# Designing a minibinder against a DUF559 protein

The target is a bacterial protein containing a DUF559 domain. Its binding site spans strands and neighbouring loops and helices, mixing hydrophobic side chains with polar and positively charged ones.

Target sequence: MGIGVARKFRQTSTIPEVKLWQYLRNRRFMWLKFRRQFLVGPYVVDFVCLSHKLVIELDGGQHADQLDYDNQRTEYLENLGFRVLRFWNTDVFSQFDALLEQIRQYIDI

Starting 76-residue binder: MSREEYVRDYQKINPFGSEFLREKGYKPIYNSVQNPSVKGDIYDFIIEAKDKDGNEVDVPMRAIKKSDNTFDIKLR

Predicted complex (target, then binder):
């Protein structure tokens, strides 16, 4: 069974994650500190702003059998007080300005 | 390496990384790591801490997995 697939999943950020990180890193977005690949209990989140308890997740697609895992993950994070904002990977490329504006709106509340 | 092994290894590493930093005079802020990266037996990560002057810093670190499944911790 595919050894290389598991290794790659754990070791590299995806292209959309790299693109979004360039805009979030070094307090470039609203002077807020984002961390990437941050360990929260049993989960590693794509991006988090701890001061505003905002988790941002990028998703390439889902199977029906993964919905329970995603729901459990979201519930766990929300029970700790995090808000979870999810975008499709394609939104990073085709709707990036709208994606950034949606993040800004969630932060400004 | 599976996602579960990945998370489990970093959960093991975190307290040793934090203790290593305390021995160096840092004060870790969160009970967590960020930006983990694994290549073979090399586990890179960052722990957010206060330095001796009280400034918040991101401390790049490395854990090297040994044959007995323990880790050697160092600054990166």
């Amino acid at each position: 069974m595919g050894i290389g697939v598991a290794r790659k999943f754990r070791q590299t950020s995806t292209i959309p994650e790299v693109k979004l990180w360039q805009y979030l890193r070094n307090r470039r977005f609203m002077w807020l500190k984002f961390r990437r690949q941050f360990l929260v209990g049993p989960y590693v989140v794509d991006f988090v702003c701890l001061s505003h308890k905002l988790v941002i997740e990028l998703d390439g697609g889902q199977h029906a059998d993964q919905l329970d895992y995603d729901n459990q993950r979201t519930e766990y994070l929300e029970n700790l007080g995090f808000r979870v904002l999810r975008f499709w990977n394609t939104d990073v490329f085709s709707q990036f300005d709208a994606l950034l504006e949606q993040i800004r709106q969630y932060i400004d509340i | 390496m599976s996602r579960e092994e990945y998370v489990r290894d970093y959960q093991k590493i975190n307290p040793f990384g934090s203790e290593f930093l305390r021995e160096k005079g840092y004060k870790p802020i969160y009970n967590s790591v960020q930006n983990p990266s694994v290549k073979g037996d090399i586990y890179d990560f960052i722990i957010e801490a206060k330095d001796k002057d009280g400034n918040e810093v991101d401390v790049p670190m490395r854990a090297i997995k040994k044959s007995d499944n323990t880790f050697d911790i160092k600054l990166r």

All structures and outcomes here are computed predictions, with no experimental measurement behind them. Each round mutates the parent sequence, the best binder so far. Residues belong to the binder unless labelled as the target's.

## Round 1

Q: What does Met1Leu/Val7Ile/Asp58Glu do to the starting design?

A: Predicted binding is much weaker, with no reliable pose. In the parent, Met1 grazes the target, Val7 in the first helix touches target Leu39 and Pro42, and Asp58 in the third strand pairs with target Lys33. No single mutation can be blamed.

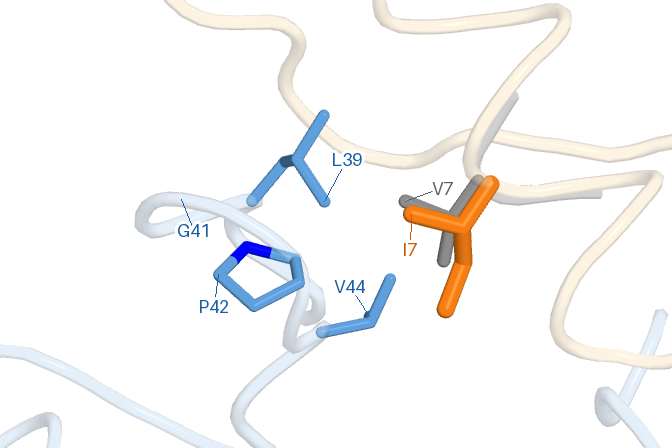
Val7Ile near target Leu39 and Pro42, with the old side chain gray, the new one orange and target residues blue. These views use one predicted model apiece and draw its polar contacts as dashes; the description keeps to bonds found in a majority of the models.

## Round 2

Q: How does Arg3Phe, in the first helix, fare?

A: The modelled interface deteriorates sharply. Arg3 rests against target Phe9, and although phenylalanine could in principle pair with that ring, the variant finds no convincing placement.

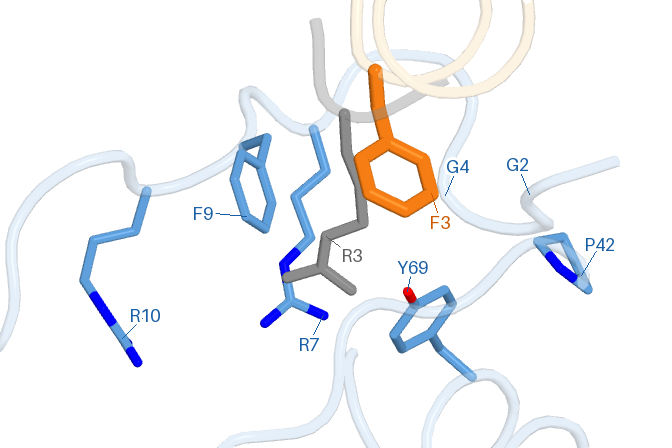
Arg3Phe with target Phe9, Arg10 and Tyr69.

## Round 3

Q: What follows from the loop mutation Asn35Asp?

A: Predicted binding is stronger, and this becomes the parent sequence. Asp35 keeps the backbone hydrogen bonds to target Arg36 and Gln37, while a further hydrogen bond to that arginine becomes a salt bridge. The gain probably comes from adding complementary charge without changing shape.

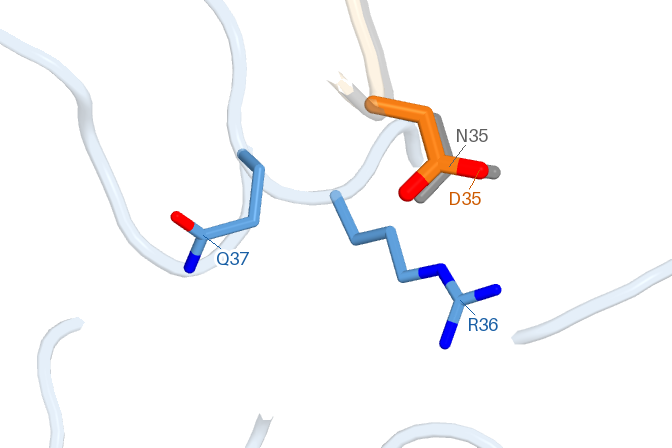
Asn35Asp beside target Arg36 and Gln37.

## Round 4

Q: What about Pro36Leu, next along the loop?

A: The modelled interface deteriorates. Proline sits against target Gln37, which leucine only brushes. The binder shifts, gaining contacts such as Tyr6 with target Val44 but losing others with target Gly41, Pro42 and Leu50.

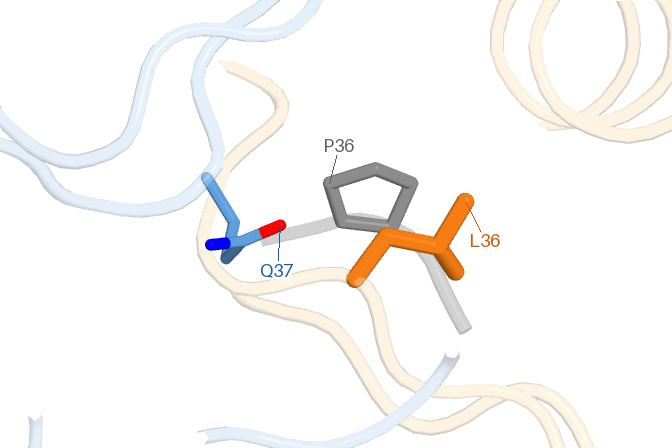
Pro36Leu beside target Gln37.

## Round 5

Q: How does the loop mutation Tyr30Glu compare with the parent?

A: Predicted binding is far weaker, and the pose becomes uncertain. Tyr30 hydrogen-bonds to target Arg35 and leans on target Leu50. Glutamate offers a charge that suits arginine, but presumably cannot replace the ring's hydrophobic surface.

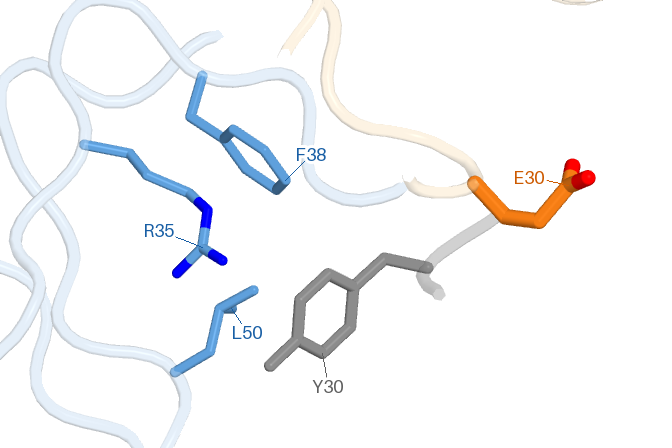
Tyr30Glu with target Arg35, Phe38 and Leu50.

## Round 6

Q: What happens with Tyr10Met/Asn14Leu/Pro36Leu, spanning the first helix and the loop?

A: The modelled interface improves greatly, and all three mutations join Asn35Asp in the parent sequence. Whereas Tyr10 only skims target Leu39, Met10 nestles against target Gln37, Leu39 and Val44. The pose shifts, bringing Val7 onto target Tyr43 and Val44, and Gln11 onto target Leu39.

Leu14 makes only a glancing contact, and Leu36 no lasting one. Flexible methionine fitting a largely hydrophobic patch is a plausible explanation, but its contribution is not isolated.

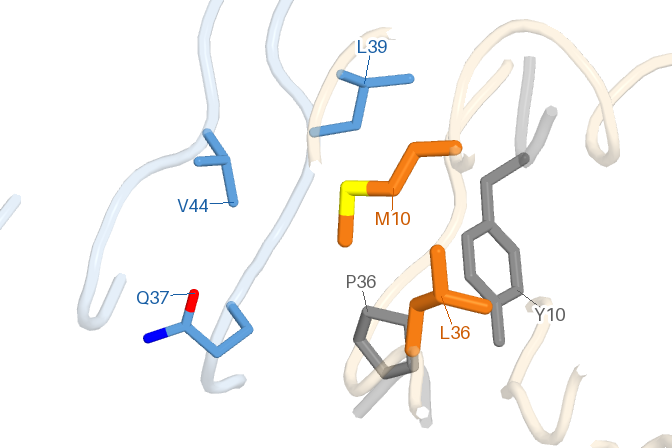
Tyr10Met/Pro36Leu with target Gln37, Leu39 and Val44.

## Round 7

Q: What does Ser32Val do in the loop?

A: Predicted binding becomes much weaker. Valine still touches target Phe38, but has no hydroxyl to reproduce serine's hydrogen bond to the backbone of target Leu39. The binder moves, and Val7 and Gln11 lose their newly gained packing.

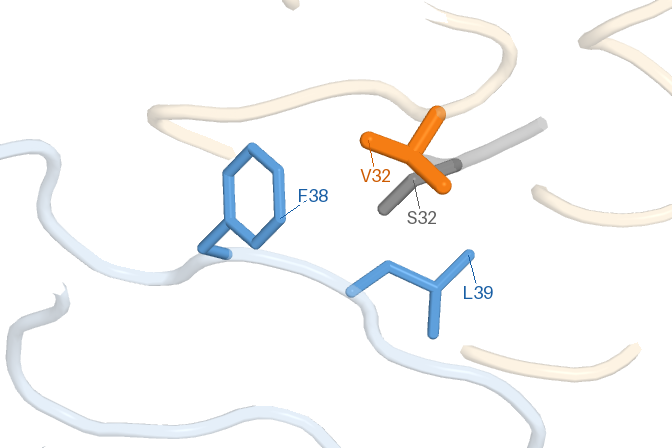
Ser32Val beside target Phe38 and Leu39.

## Round 8

Q: How does Gln34Lys/Leu36Gln/Asp44Ile, in the loop and second strand, fare?

A: The modelled interface deteriorates severely, leaving no dependable pose. Of the original residues, only Gln34 makes firm contact, with target Arg35 and Phe38. Lysine there may be repelled by the arginine, though the other mutations could also matter.

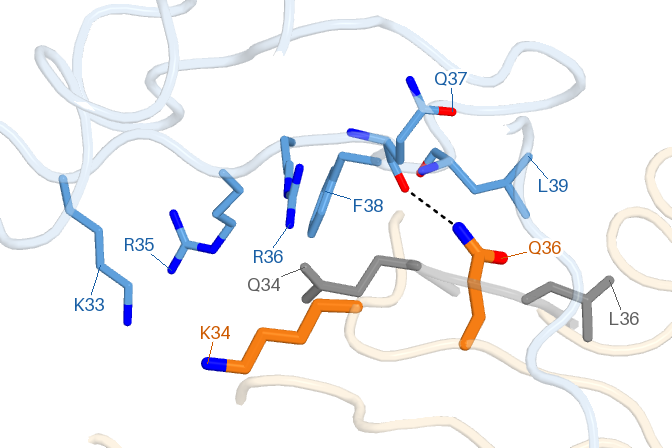
Gln34Lys/Leu36Gln with target Arg35, Gln37 and Phe38.

## Round 9

Q: What is the effect of Asp58Ser, in the third strand?

A: Predicted binding is far weaker. The salt bridge with target Lys33 disappears and serine makes no stable contact in its place, suggesting that this charge pair is an important anchor.

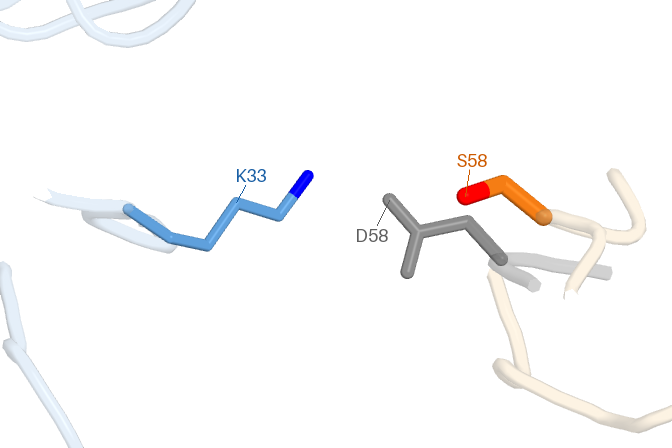
Asp58Ser near target Lys33.

## Round 10

Q: What happens when Tyr30Phe removes a hydroxyl from the loop?

A: The modelled interface deteriorates. The ring stays on target Leu50 but trades target Phe38 for Arg35, and the shifted pose costs Val7 and Gln11 packing. The hydroxyl may help orient the ring, although it shows no hydrogen bond to the target in this parent.

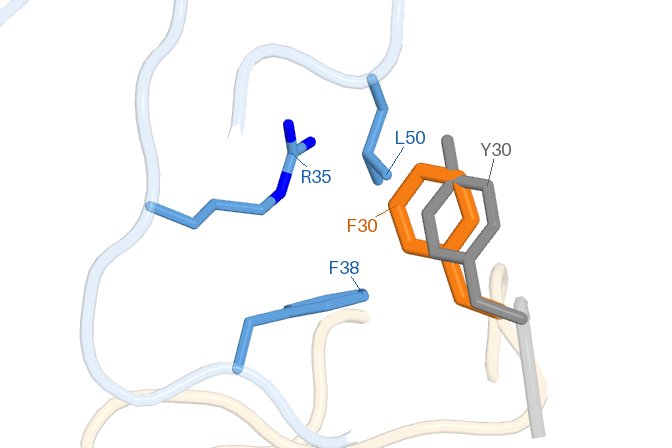
Tyr30Phe with target Arg35, Phe38 and Leu50.

## Round 11

Q: What does Tyr6Trp do in the first helix?

A: Predicted binding is weaker. Tyr6 lies against target Gln37 and Val44, which tryptophan merely grazes, and Val7 loses target Tyr43. The larger ring seems to fit this surface less well.

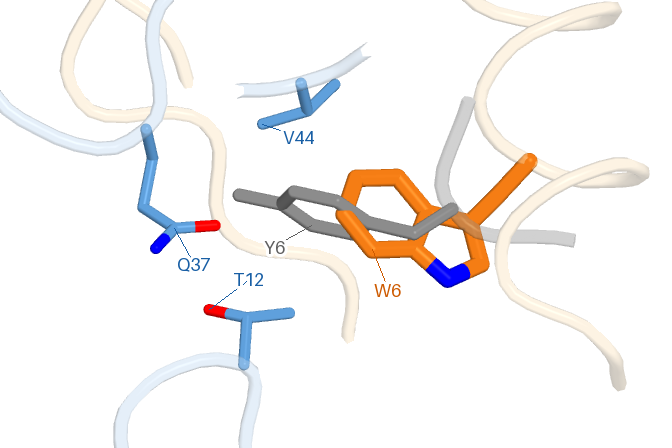
Tyr6Trp with target Thr12, Gln37 and Val44.

## Round 12

Q: What comes of Met10Tyr/Val33Phe/Arg62Trp, across helix, loop and third strand?

A: The modelled interface deteriorates greatly. Phe33 keeps the backbone hydrogen bond with target Leu39 and adds packing there, but Tyr10 loses methionine's contacts and the pose shifts. Position 62 stays unengaged. This fits an important role for Met10 without proving it.

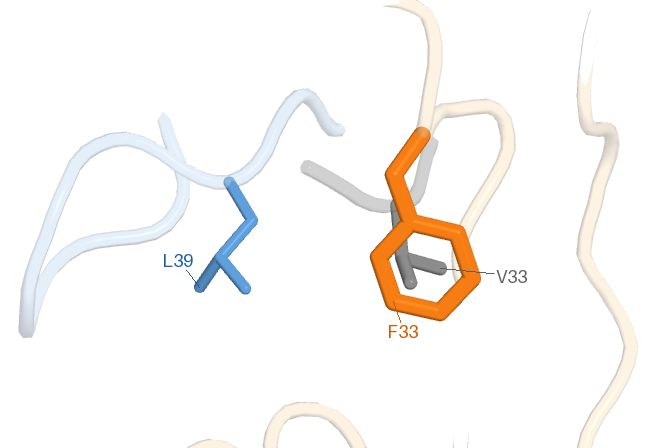
Val33Phe beside target Leu39.

## Round 13

Q: How does Tyr6Phe/Leu36Lys/Arg62Leu compare with the parent?

A: Predicted binding is much weaker. Phe6 keeps target Val44 but exchanges target Gln37 for Thr12, while Val7 slips off target Pro42 and Tyr43. Positions 36 and 62 have no persistent contact before or after, though indirect effects remain possible.

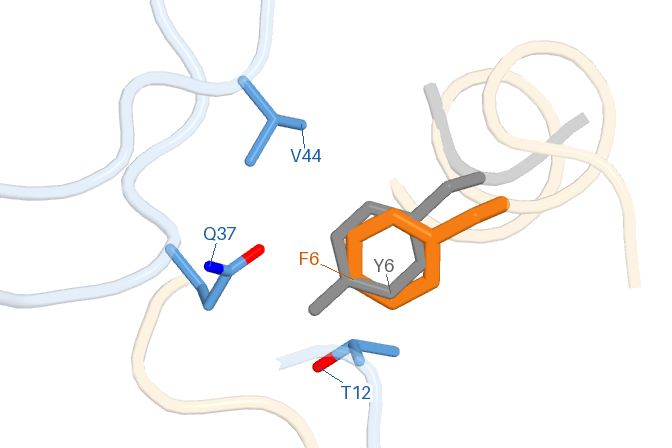
Tyr6Phe with target Thr12, Gln37 and Val44.

## Round 14

Q: What does the loop mutation Ser32Ala do?

A: The modelled interface deteriorates sharply. Alanine retains contact with target Phe38 but loses the hydrogen bond to target Leu39, and Val7 and Gln11 again lose packing. Since small alanine and branched valine both fare badly, the missing hydroxyl is a likelier cause than crowding.

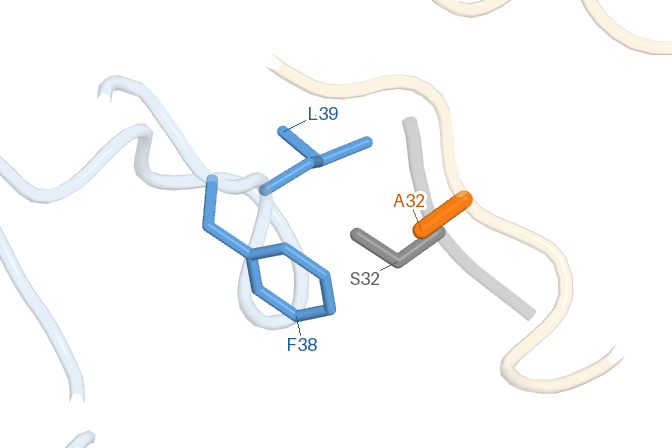
Ser32Ala beside target Phe38 and Leu39.

## Round 15

Q: What follows from Tyr6Asn/Val7Phe/Gln11Leu, all in the first helix?

A: Predicted binding is far weaker. In a shifted pose, Asn6 hydrogen-bonds to target Gln11 but gives up tyrosine's packing. Phe7 keeps target Val44 while losing target Pro42 and Tyr43, and Leu11 still meets target Leu39. Reduced hydrophobic coverage may explain the combined loss.

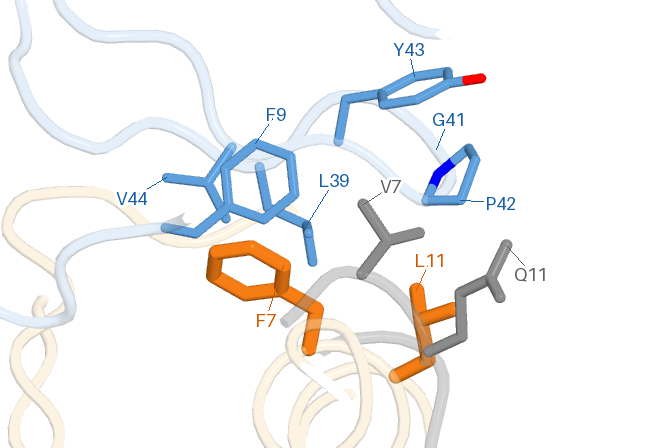
Val7Phe/Gln11Leu with target Leu39, Pro42, Tyr43 and Val44.

## Round 16

Q: How does Arg3Lys/Asp35Glu/Glu48Trp fare?

A: The modelled interface deteriorates severely, with no trustworthy pose. Arg3 only brushes the target in the parent, but Glu48, in the second strand, forms salt bridges with target Lys33 and Arg35 that tryptophan cannot make. Lengthening Asp35 may also disturb its pairing with target Arg36, though these effects cannot be separated.

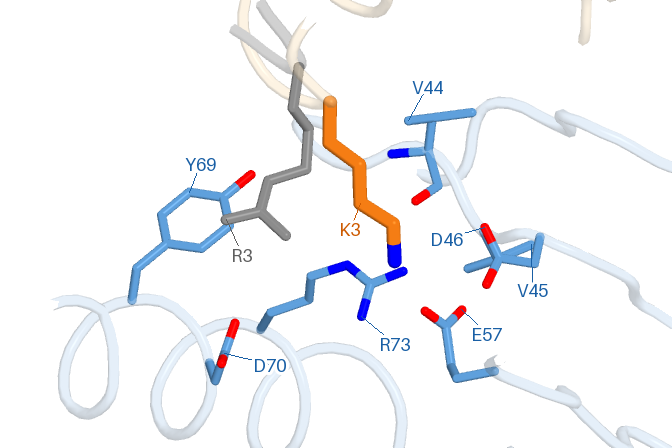
Arg3Lys, with the variant laid onto the parent's pose, near target Asp46, Tyr69 and Asp70.

## Round 17

Q: What happens with Asp58Asn, in the third strand?

A: Predicted binding is much weaker. Asparagine hardly reaches target Lys33, and as the binder shifts, Glu48 also loses its salt bridge to that lysine. Asparagine resembles aspartate in shape, so this result, like Asp58Ser, points to the charge.

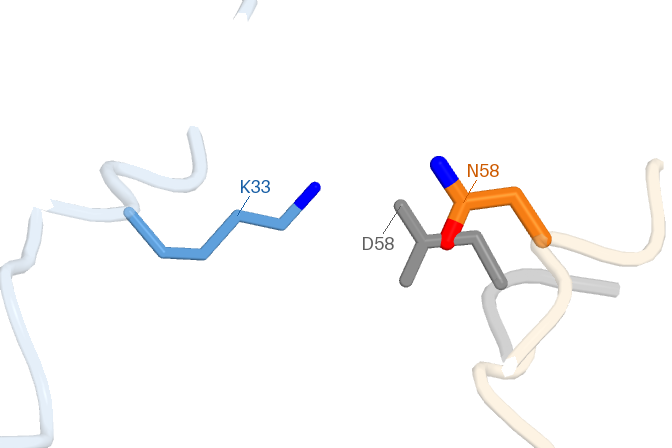
Asp58Asn near target Lys33.

## Round 18

Q: What is the effect of Arg3Thr/Tyr30Phe/Arg76Tyr?

A: The modelled interface deteriorates. Thr3 gains packing against target Tyr69, while terminal position 76 remains unengaged. Phe30 changes partners and Val7 and Gln11 lose contacts just as with Tyr30Phe alone, which may therefore account for the loss.

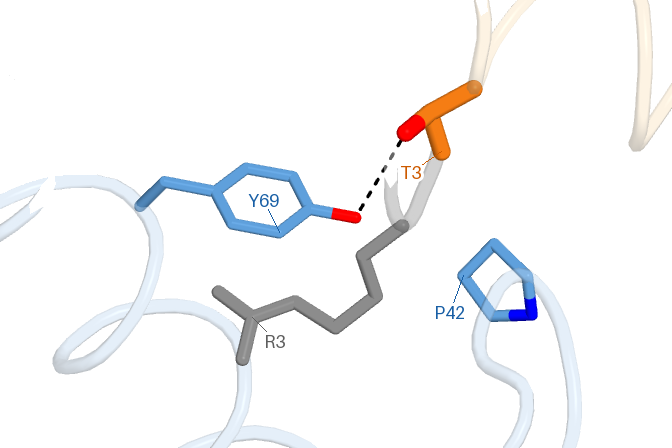
Arg3Thr, with the old binder laid onto the new pose, near target Pro42 and Tyr69.

## Round 19

Q: What does Leu36Val do in the loop?

A: Predicted binding is far weaker. Leu36 has no lasting target contact, whereas Val36 gains a backbone hydrogen bond with target Gln37. However, the pose shifts and Val7 and Gln11 lose packing, suggesting that this position influences how the helix sits.

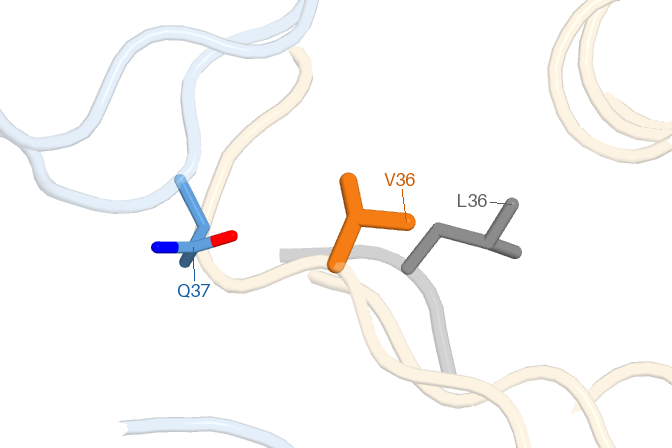
Leu36Val beside target Gln37.

## What this target wants

The best design comes from round 6 and carries Tyr10Met/Asn14Leu/Asn35Asp/Pro36Leu. Its interface is modelled with confidence, and predicted binding is much stronger than at the start.

Final sequence: MSREEYVRDMQKILPFGSEFLREKGYKPIYNSVQDLSVKGDIYDFIIEAKDKDGNEVDVPMRAIKKSDNTFDIKLR

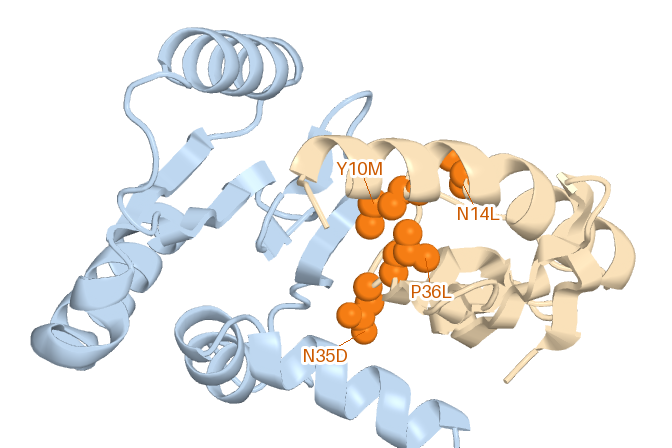
The final complex, with the target pale blue, the binder pale orange and the mutated side chains as orange spheres.

In the first helix, the predictions favor closely fitting, mostly hydrophobic side chains: Tyr6, compact Val7 and flexible Met10 which, with Gln11, cover target Gln37, Leu39, Pro42, Tyr43 and Val44.

In the loop, they favor tyrosine at 30 against target Phe38 and Leu50, and a serine hydroxyl at 32 for the backbone of target Leu39. Val33 and Asp35 supply backbone hydrogen bonds, and Gln34 adds packing. Leucine is preferred at 36, but only alongside Met10 and Leu14 in these rounds.

They also favor acidic residues facing the target's basic ones: Asp35 for target Arg36, Glu48 for target Lys33 and Arg35, and Asp58 for target Lys33. The predictions argue against neutralizing Asp58, removing the hydroxyl at 30 or 32, enlarging the ring at 6, or gaining a local contact at the expense of the helix's packing.